Target, a bacterial stress responsive alpha-beta barrel domain-containing protein: MIKHIVWWTLKEEAEGATAAENAEKMIRMLRELDGRIPSLMAIEASSAIAATTTEQVDVILQTVHASAEDLQAYAEHPEHVKCVGFIKAVVSGRKAIDYEV

Starting nanobody: EVQLVESGGGLVQAGGSLRLSCAASGRTSSLKRIGWFRQAPGKERTFVARIEWSDGTTYYADSVKGRFTISRDNAKNTVYLQMNSLKPEDTAIYYCAAYDAALPISEAFYWGQGTQVTVSS

Predicted structure:
Amino acid sequence: MIKHIVWWTLKEEAEGATAAENAEKMIRMLRELDGRIPSLMAIEASSAIAATTTEQVDVILQTVHASAEDLQAYAEHPEHVKCVGFIKAVVSGRKAIDYEV
Amino acid sequence: EVQLVESGGGLVQAGGSLRLSCAASGRTSSLKRIGWFRQAPGKERTFVARIEWSDGTTYYADSVKGRFTISRDNAKNTVYLQMNSLKPEDTAIYYCAAYDAALPISEAFYWGQGTQVTVSS
């Protein structure tokens, strides 16, 4: 299995809203993908970033896929693509790692 | 803990059918979804079909839509994969997997041992 981890920093204000408001909207959109994408085995998202964190992070996402092929199918899925426009409009940075589990 | 046991694999000619079973036992009350995955020789494991526990919604990989049907028997805690119009490219080890929503995401998956399906031309 592949675990896909993404974390973002958000713009202070974007799309008529604060970073905190946009983080909540992002998390709602991401959680709604659960059960809608065949290759998405599991998904978790949070903005409750602990003070022990060493990176600058506003939102974190974790997803699980059977393989790299299934991760690619998730990335290209129409439901995921619907989220991308808003996410790109509100984020100021993105990092990702993929590791085998 | 949940245990998954697949059965029903075998050798079949192209155009034939097989029915796979996945029997779930143990602590099954928190399972959120059960699905089928396959691994062809020299390839990574990929999604085949899934059923959501809450509403019975089913999903299929494009390569199997219209040929494979996933179903469940809640009384037996068993999930089935009916495979029709089999092709040589369907040859793989088929795995059943379950997602347990009560566990942390990194520990939330149970896998069966796999059952071999071989489709001859």

The site on the target comprises strand residues M1, K3, M41 to E44 and Q62 to V64, loop residues D34 to L40, A66 and S67, and helix residues A68 to D70. Numbering runs sequentially along each chain and follows no antibody scheme.

Each effect comes from comparing modelled interfaces, so structures and outcomes alike are computed, not measured. Every swap is made in the binder, and each mutant is judged against the parent, the best design so far. The first parent is the starting nanobody, which cannot be placed reliably on the target.

## Mutant 1

What does S106->K + F109->W do in CDR3?

Prediction: The pair is deleterious and is dropped. Neither parent nor mutant has a dependable position on the target, so no contacts explain the result.

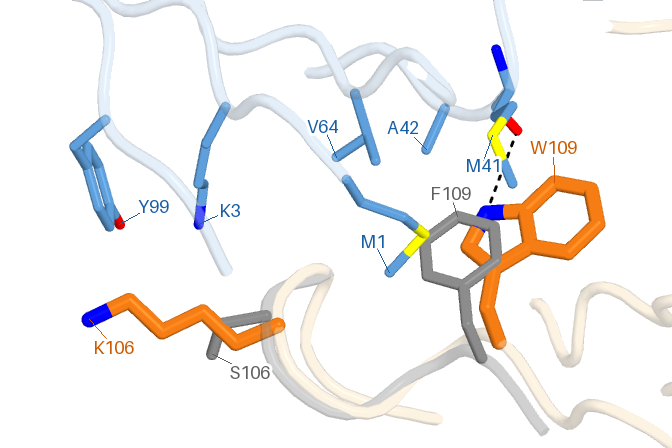
S106->K + F109->W, with old side chains in gray, new ones in orange, and target residues including M1, K3 and M41 in blue. The close-ups each come from a single predicted structure, whose polar contacts are dashed; the text goes by what most predictions agree on, which may be fewer bonds.

## Mutant 2

How does Y99->M + F109->I, also in CDR3, fare?

Prediction: It is strongly beneficial, and this mutant becomes the parent. A well-defined complex appears, with binder M99 against target A42 and binder I109 against target M1 and M41. Nonaromatic side chains may fit this hydrophobic patch better than rings do, though neither swap can be credited alone.

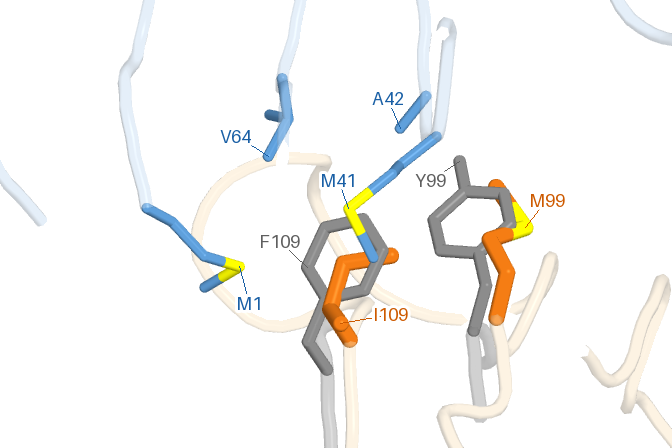
Y99->M + F109->I beside target M1, M41, A42 and V64.

## Mutant 3

What follows from E52->T + I105->R, in CDR2 and CDR3?

Prediction: The effect is strongly deleterious, and the parent stays. In the parent, E52 only grazes target G35, whereas I105 lies against target A42, I43, E44, Q62 and V64. The mutant has no reliable placement. A long, charged side chain on that largely nonpolar strand surface is the likelier cause.

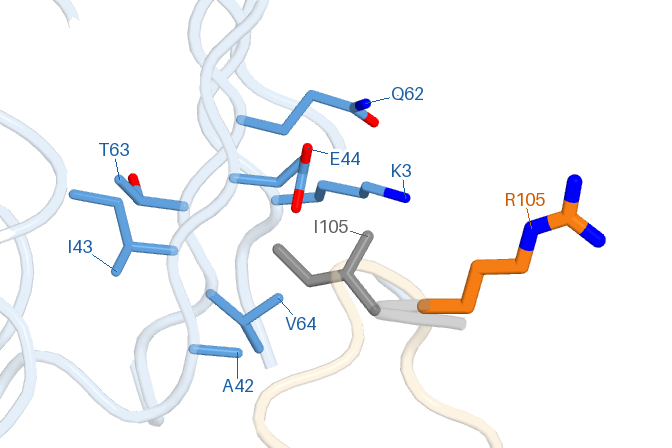
I105->R with target A42, I43, E44, Q62 and V64.

## Mutant 4

How does E52->Y + I109->T compare with the parent?

Prediction: This combination is strongly deleterious and is discarded. The binding arrangement becomes uncertain. Threonine keeps isoleucine's branching but is smaller and polar, so it may cover target M1 and M41 poorly. A bulky tyrosine near target G35 could also contribute.

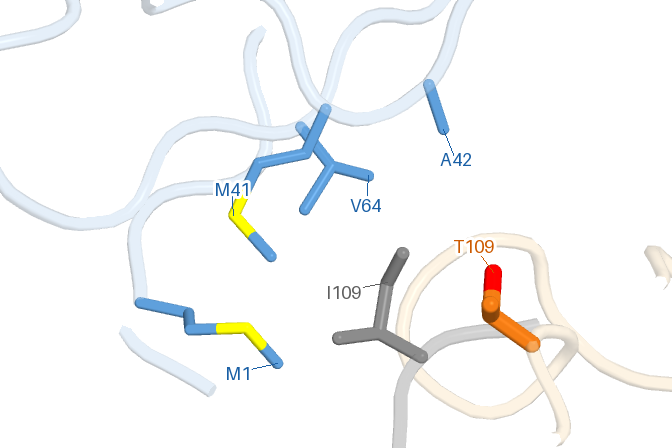
I109->T near target M1, M41, A42 and V64.

## Mutant 5

What is the effect of R50->G + A97->T, in CDR2 and CDR3?

Prediction: Together they are deleterious, so neither is kept. Binder R50 rests on target P38 and hydrogen-bonds to the backbone of target G35, I37, P38 and L40, while glycine makes no lasting contact. Binder T97 packs against target M41, which alanine only brushed, and binder E44 no longer sits near the like charge of target E69. Losing the hold on the loop seems to outweigh both changes.

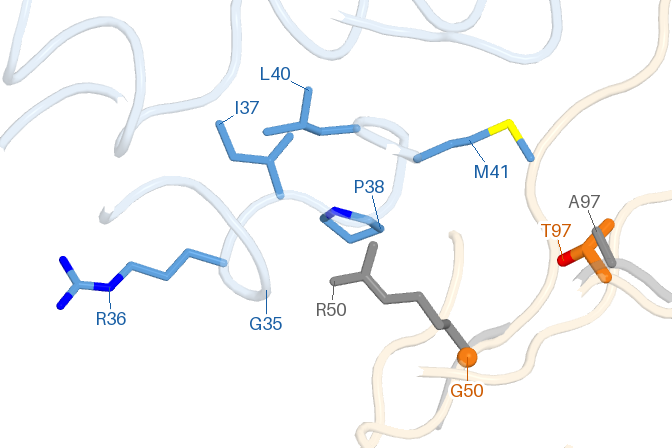
R50->G + A97->T with target G35, I37, P38, L40 and M41.

## Mutant 6

What happens with R33->L in CDR1?

Prediction: The swap is strongly deleterious, and the parent stands. Binder R33 forms a salt bridge with target D34 and a hydrogen bond to the backbone of target M41. Leucine's side chain can supply neither, which may be why no clear complex emerges.

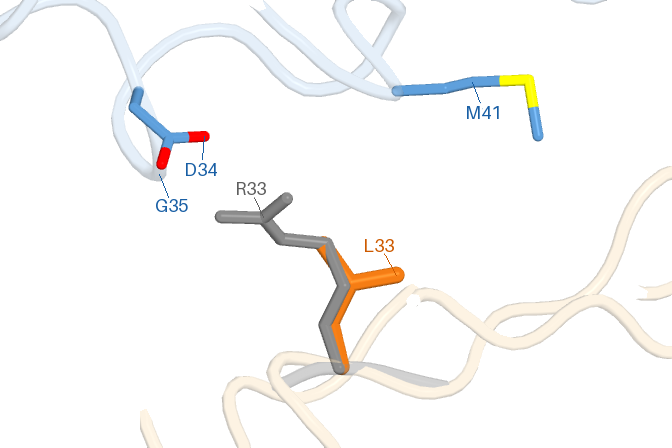
R33->L laid onto the parent's pose, with target D34, G35 and M41.

## Mutant 7

Does I109->L in CDR3 make a difference?

Prediction: It is strongly deleterious, so isoleucine remains. Binder I109 sits against target M1 and M41, but with leucine the nanobody cannot be placed with confidence. The two side chains are isomers of similar hydrophobicity, which suggests that shape matters here.

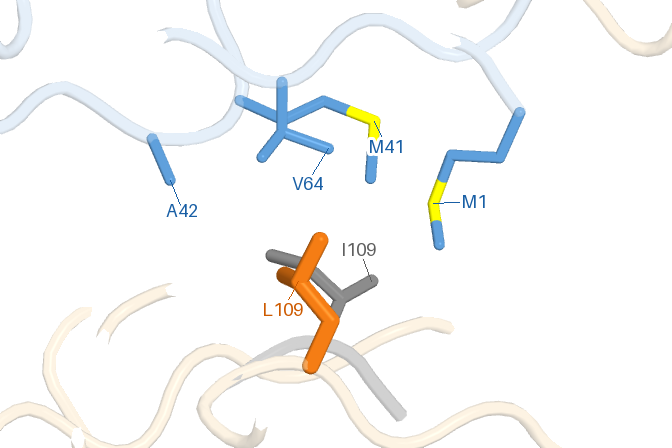
I109->L beside target M1, M41, A42 and V64.

## Mutant 8

What comes of R33->W + S106->D, in CDR1 and CDR3?

Prediction: The pair is beneficial, and both swaps pass into the new parent. Binder W33 gives up arginine's salt bridge to target D34, but keeps the hydrogen bond to the backbone of target M41 and adds packing against that residue. Binder D106 forms a salt bridge with target K3, which serine hardly reached.

Elsewhere, binder K32 and T46 gain contact with target D34 and D70 respectively, and binder E44 bonds to the backbone of target E69. Binder R50 loses its bond to target I37. Either swap, or both, could account for the gain.

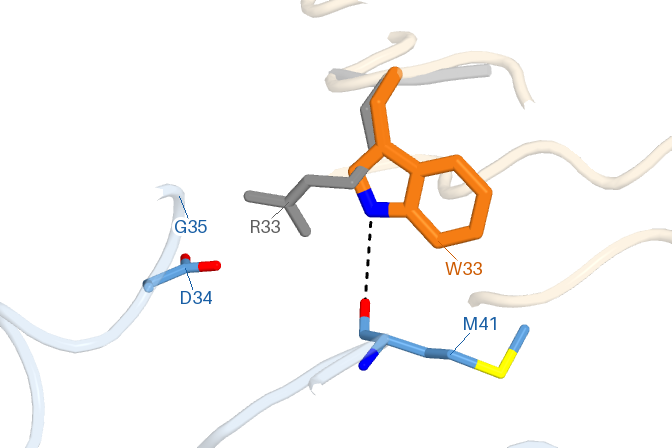
R33->W with target D34, G35 and M41.

## Mutant 9

How does the design respond to W33->L + R50->A?

Prediction: The change is strongly deleterious and is not adopted. In the parent, W33 bonds to the target backbone at M41, and R50 does so at P38 and L40. Neither new side chain can donate a hydrogen bond, a plausible reason why the mutant finds no settled position.

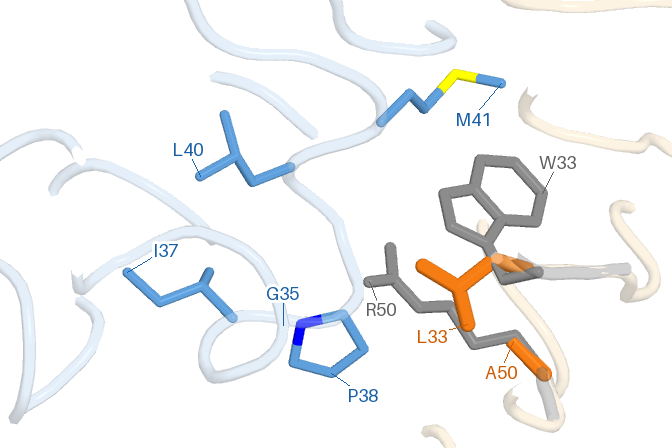
W33->L + R50->A laid onto the parent's pose, near target P38, L40 and M41.

## Mutant 10

What does Y59->R + I105->L do, in CDR2 and CDR3?

Prediction: The result is deleterious, leaving the parent in place. Like tyrosine, binder R59 bonds to the backbone of target G35 and rests on target P38. Binder L105 keeps isoleucine's contacts with target A42, I43, Q62 and V64 and adds target E44. The contacts do not explain the decline.

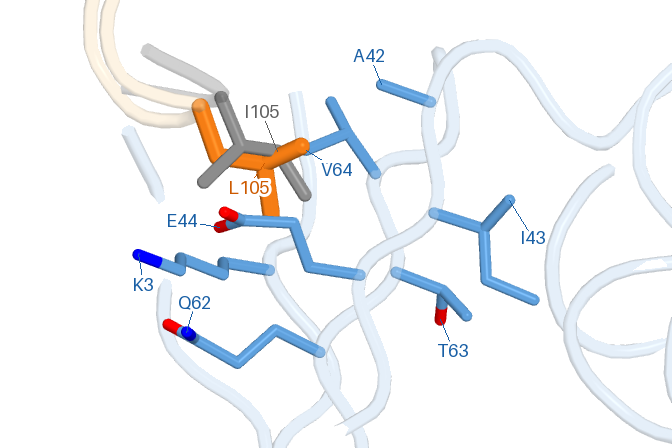
I105->L among target A42, I43, E44, Q62 and V64.

## Mutant 11

Where does K32->R + M99->W, in CDR1 and CDR3, lead?

Prediction: These swaps are strongly deleterious, and both are dropped. Binder K32 packs against target D34 and forms a salt bridge with it, while binder M99 now only skims target M41 and A42. The mutant's placement is unreliable. Tryptophan may be too bulky here, although arginine could also disturb the charge pair.

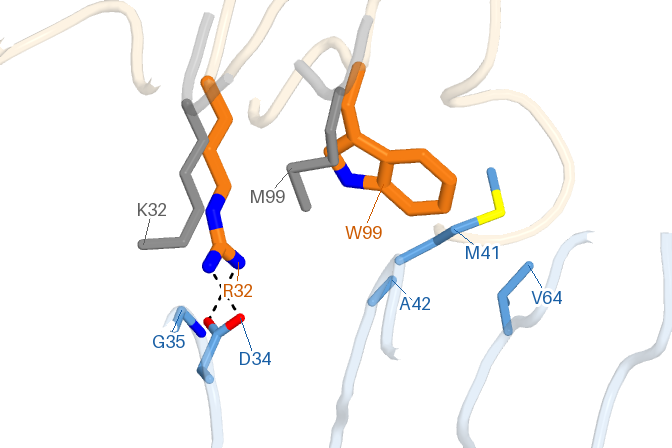
K32->R + M99->W with target D34, M41 and A42.

## Mutant 12

What about K32->R + I105->E?

Prediction: The outcome is strongly deleterious, and the parent is retained. No dependable complex remains. Glutamate puts a charge where isoleucine meets target A42, I43, Q62 and V64, close to the acidic target E44. That is a plausible cost, but K32->R, shared with mutant 11, could contribute to both results.

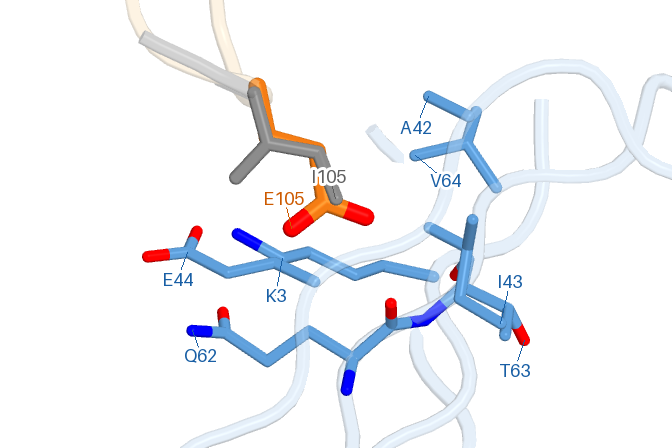
I105->E near target A42, I43, E44, Q62 and V64.

## Mutant 13

What does R50->V do on its own?

Prediction: Valine is strongly deleterious, so arginine stays. The parent's R50 lies on target P38 and bonds to the backbone of target P38 and L40, whereas the mutant has no clear placement. This supports a role for those hydrogen bonds, though it leaves open why glycine, in mutant 5's different background, still allows a defined complex.

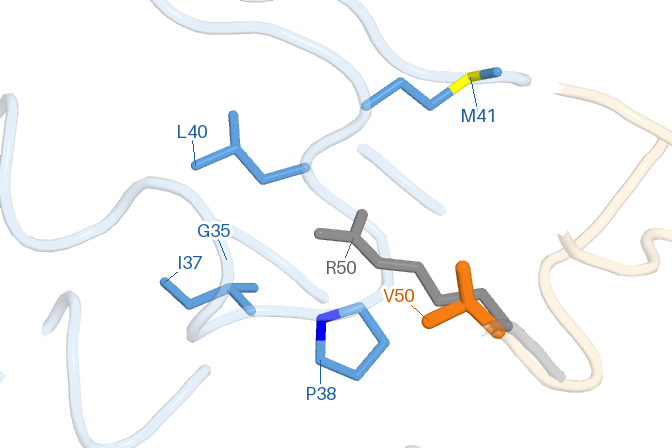
R50->V beside target G35, I37, P38 and L40.

## Mutant 14

How does W53->L in CDR2 turn out?

Prediction: It is beneficial, and the mutant takes over as parent. Neither tryptophan nor leucine touches the target consistently, so direct contacts offer no explanation. An indirect effect on the shape of CDR2 is possible.

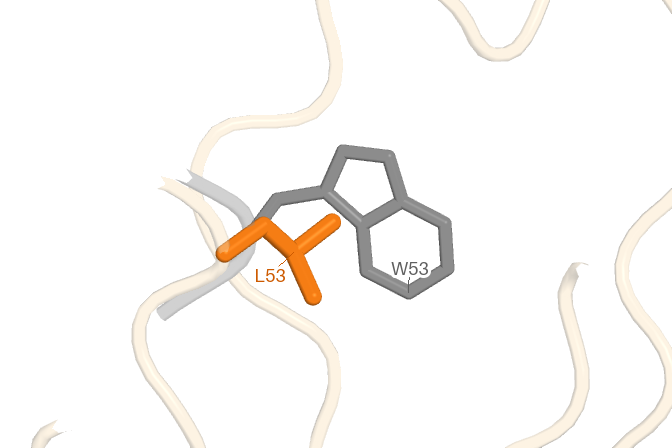
W53->L, with no target residue close enough to be drawn.

## Mutant 15

What results from Y59->R + I105->D?

Prediction: The combination is strongly deleterious and is set aside. Binder R59 keeps the bond to target G35 and the contact with P38, but loses tyrosine's packing against target G35 and R36. Binder D105 trades contacts with target A42, I43, Q62 and V64 for a salt bridge to target K3, and lies near the like charge of target E44.

Binder D106 gains contact with target V64 and V101. However, binder K32 and R50 stop packing against target D34 and P38 respectively, and binder W33 loses its bond to target M41. The new salt bridge appears to be a poor exchange for nonpolar packing, though the two swaps are not tested separately.

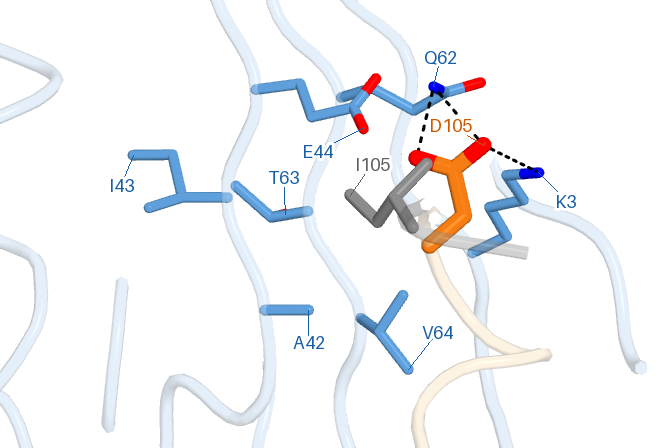
I105->D with target K3, A42, I43, E44, Q62 and V64.

## Mutant 16

What is the consequence of M99->S in CDR3?

Prediction: Serine is strongly deleterious, and the parent keeps methionine. Binder M99 makes only glancing contact with target M41 and A42, yet without it the complex is no longer well defined. Such light contact hardly explains so large an effect; methionine may fill space that supports CDR3.

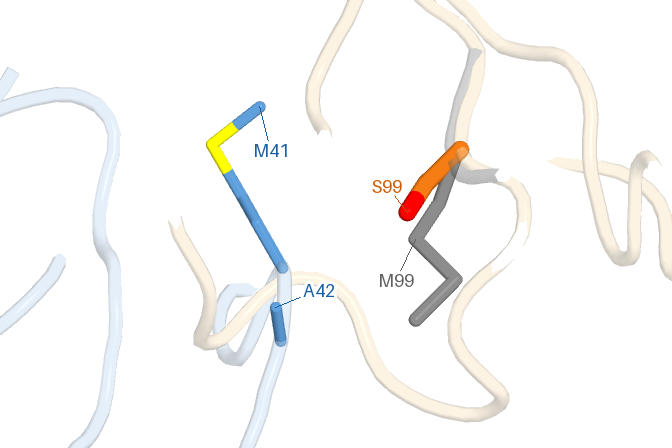
M99->S laid onto the parent's pose, beside target M41 and A42.

## What the target wants

The best design overall is mutant 14: EVQLVESGGGLVQAGGSLRLSCAASGRTSSLKWIGWFRQAPGKERTFVARIELSDGTTYYADSVKGRFTISRDNAKNTVYLQMNSLKPEDTAIYYCAAMDAALPIDEAIYWGQGTQVTVSS

It carries R33->W + W53->L + Y99->M + S106->D + F109->I. Relative to the start, the set is predicted to be strongly beneficial, and the interface is modelled with confidence.

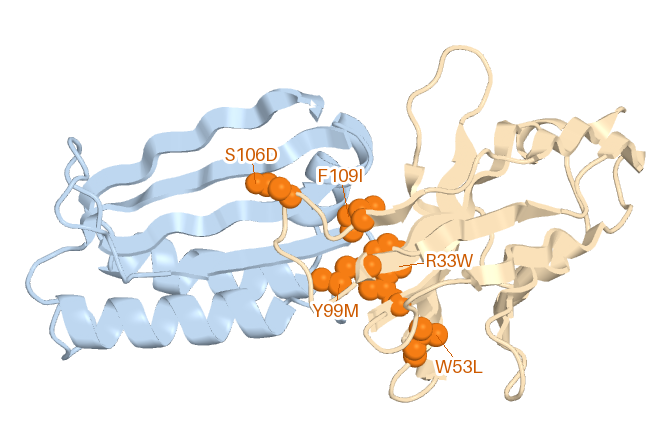
The whole final complex, with the target in pale blue, the binder in pale orange and side chains that differ from the start as orange spheres.

The predictions favor hydrophobic side chains of particular shapes over the target's strands: binder I105 on target A42, I43, Q62 and V64, binder I109 on target M1 and M41, and methionine at binder position 99. Beside these, they favor hydrogen-bond donors that reach the target backbone while also packing, with binder W33 at target M41, R50 at target P38 and L40, and Y59 at target G35. Binder D106 and K32 offer complementary charges to target K3 and D34, though neither is tested alone. Leucine is preferred to tryptophan at binder position 53.

The framework also carries part of the modelled interface, although no swap probes it. Binder F37 and W111 cover target M41 and A66, binder F47 meets target P38, and binder residues 44 to 47 run along target S67 to D70.

The predictions argue against leucine at binder position 33 or 109, serine at 99, and short side chains at 50. On the weaker evidence of paired swaps, they also disfavor a charge at binder position 105, aromatic rings at 99 or 109, and arginine at 32 or 59.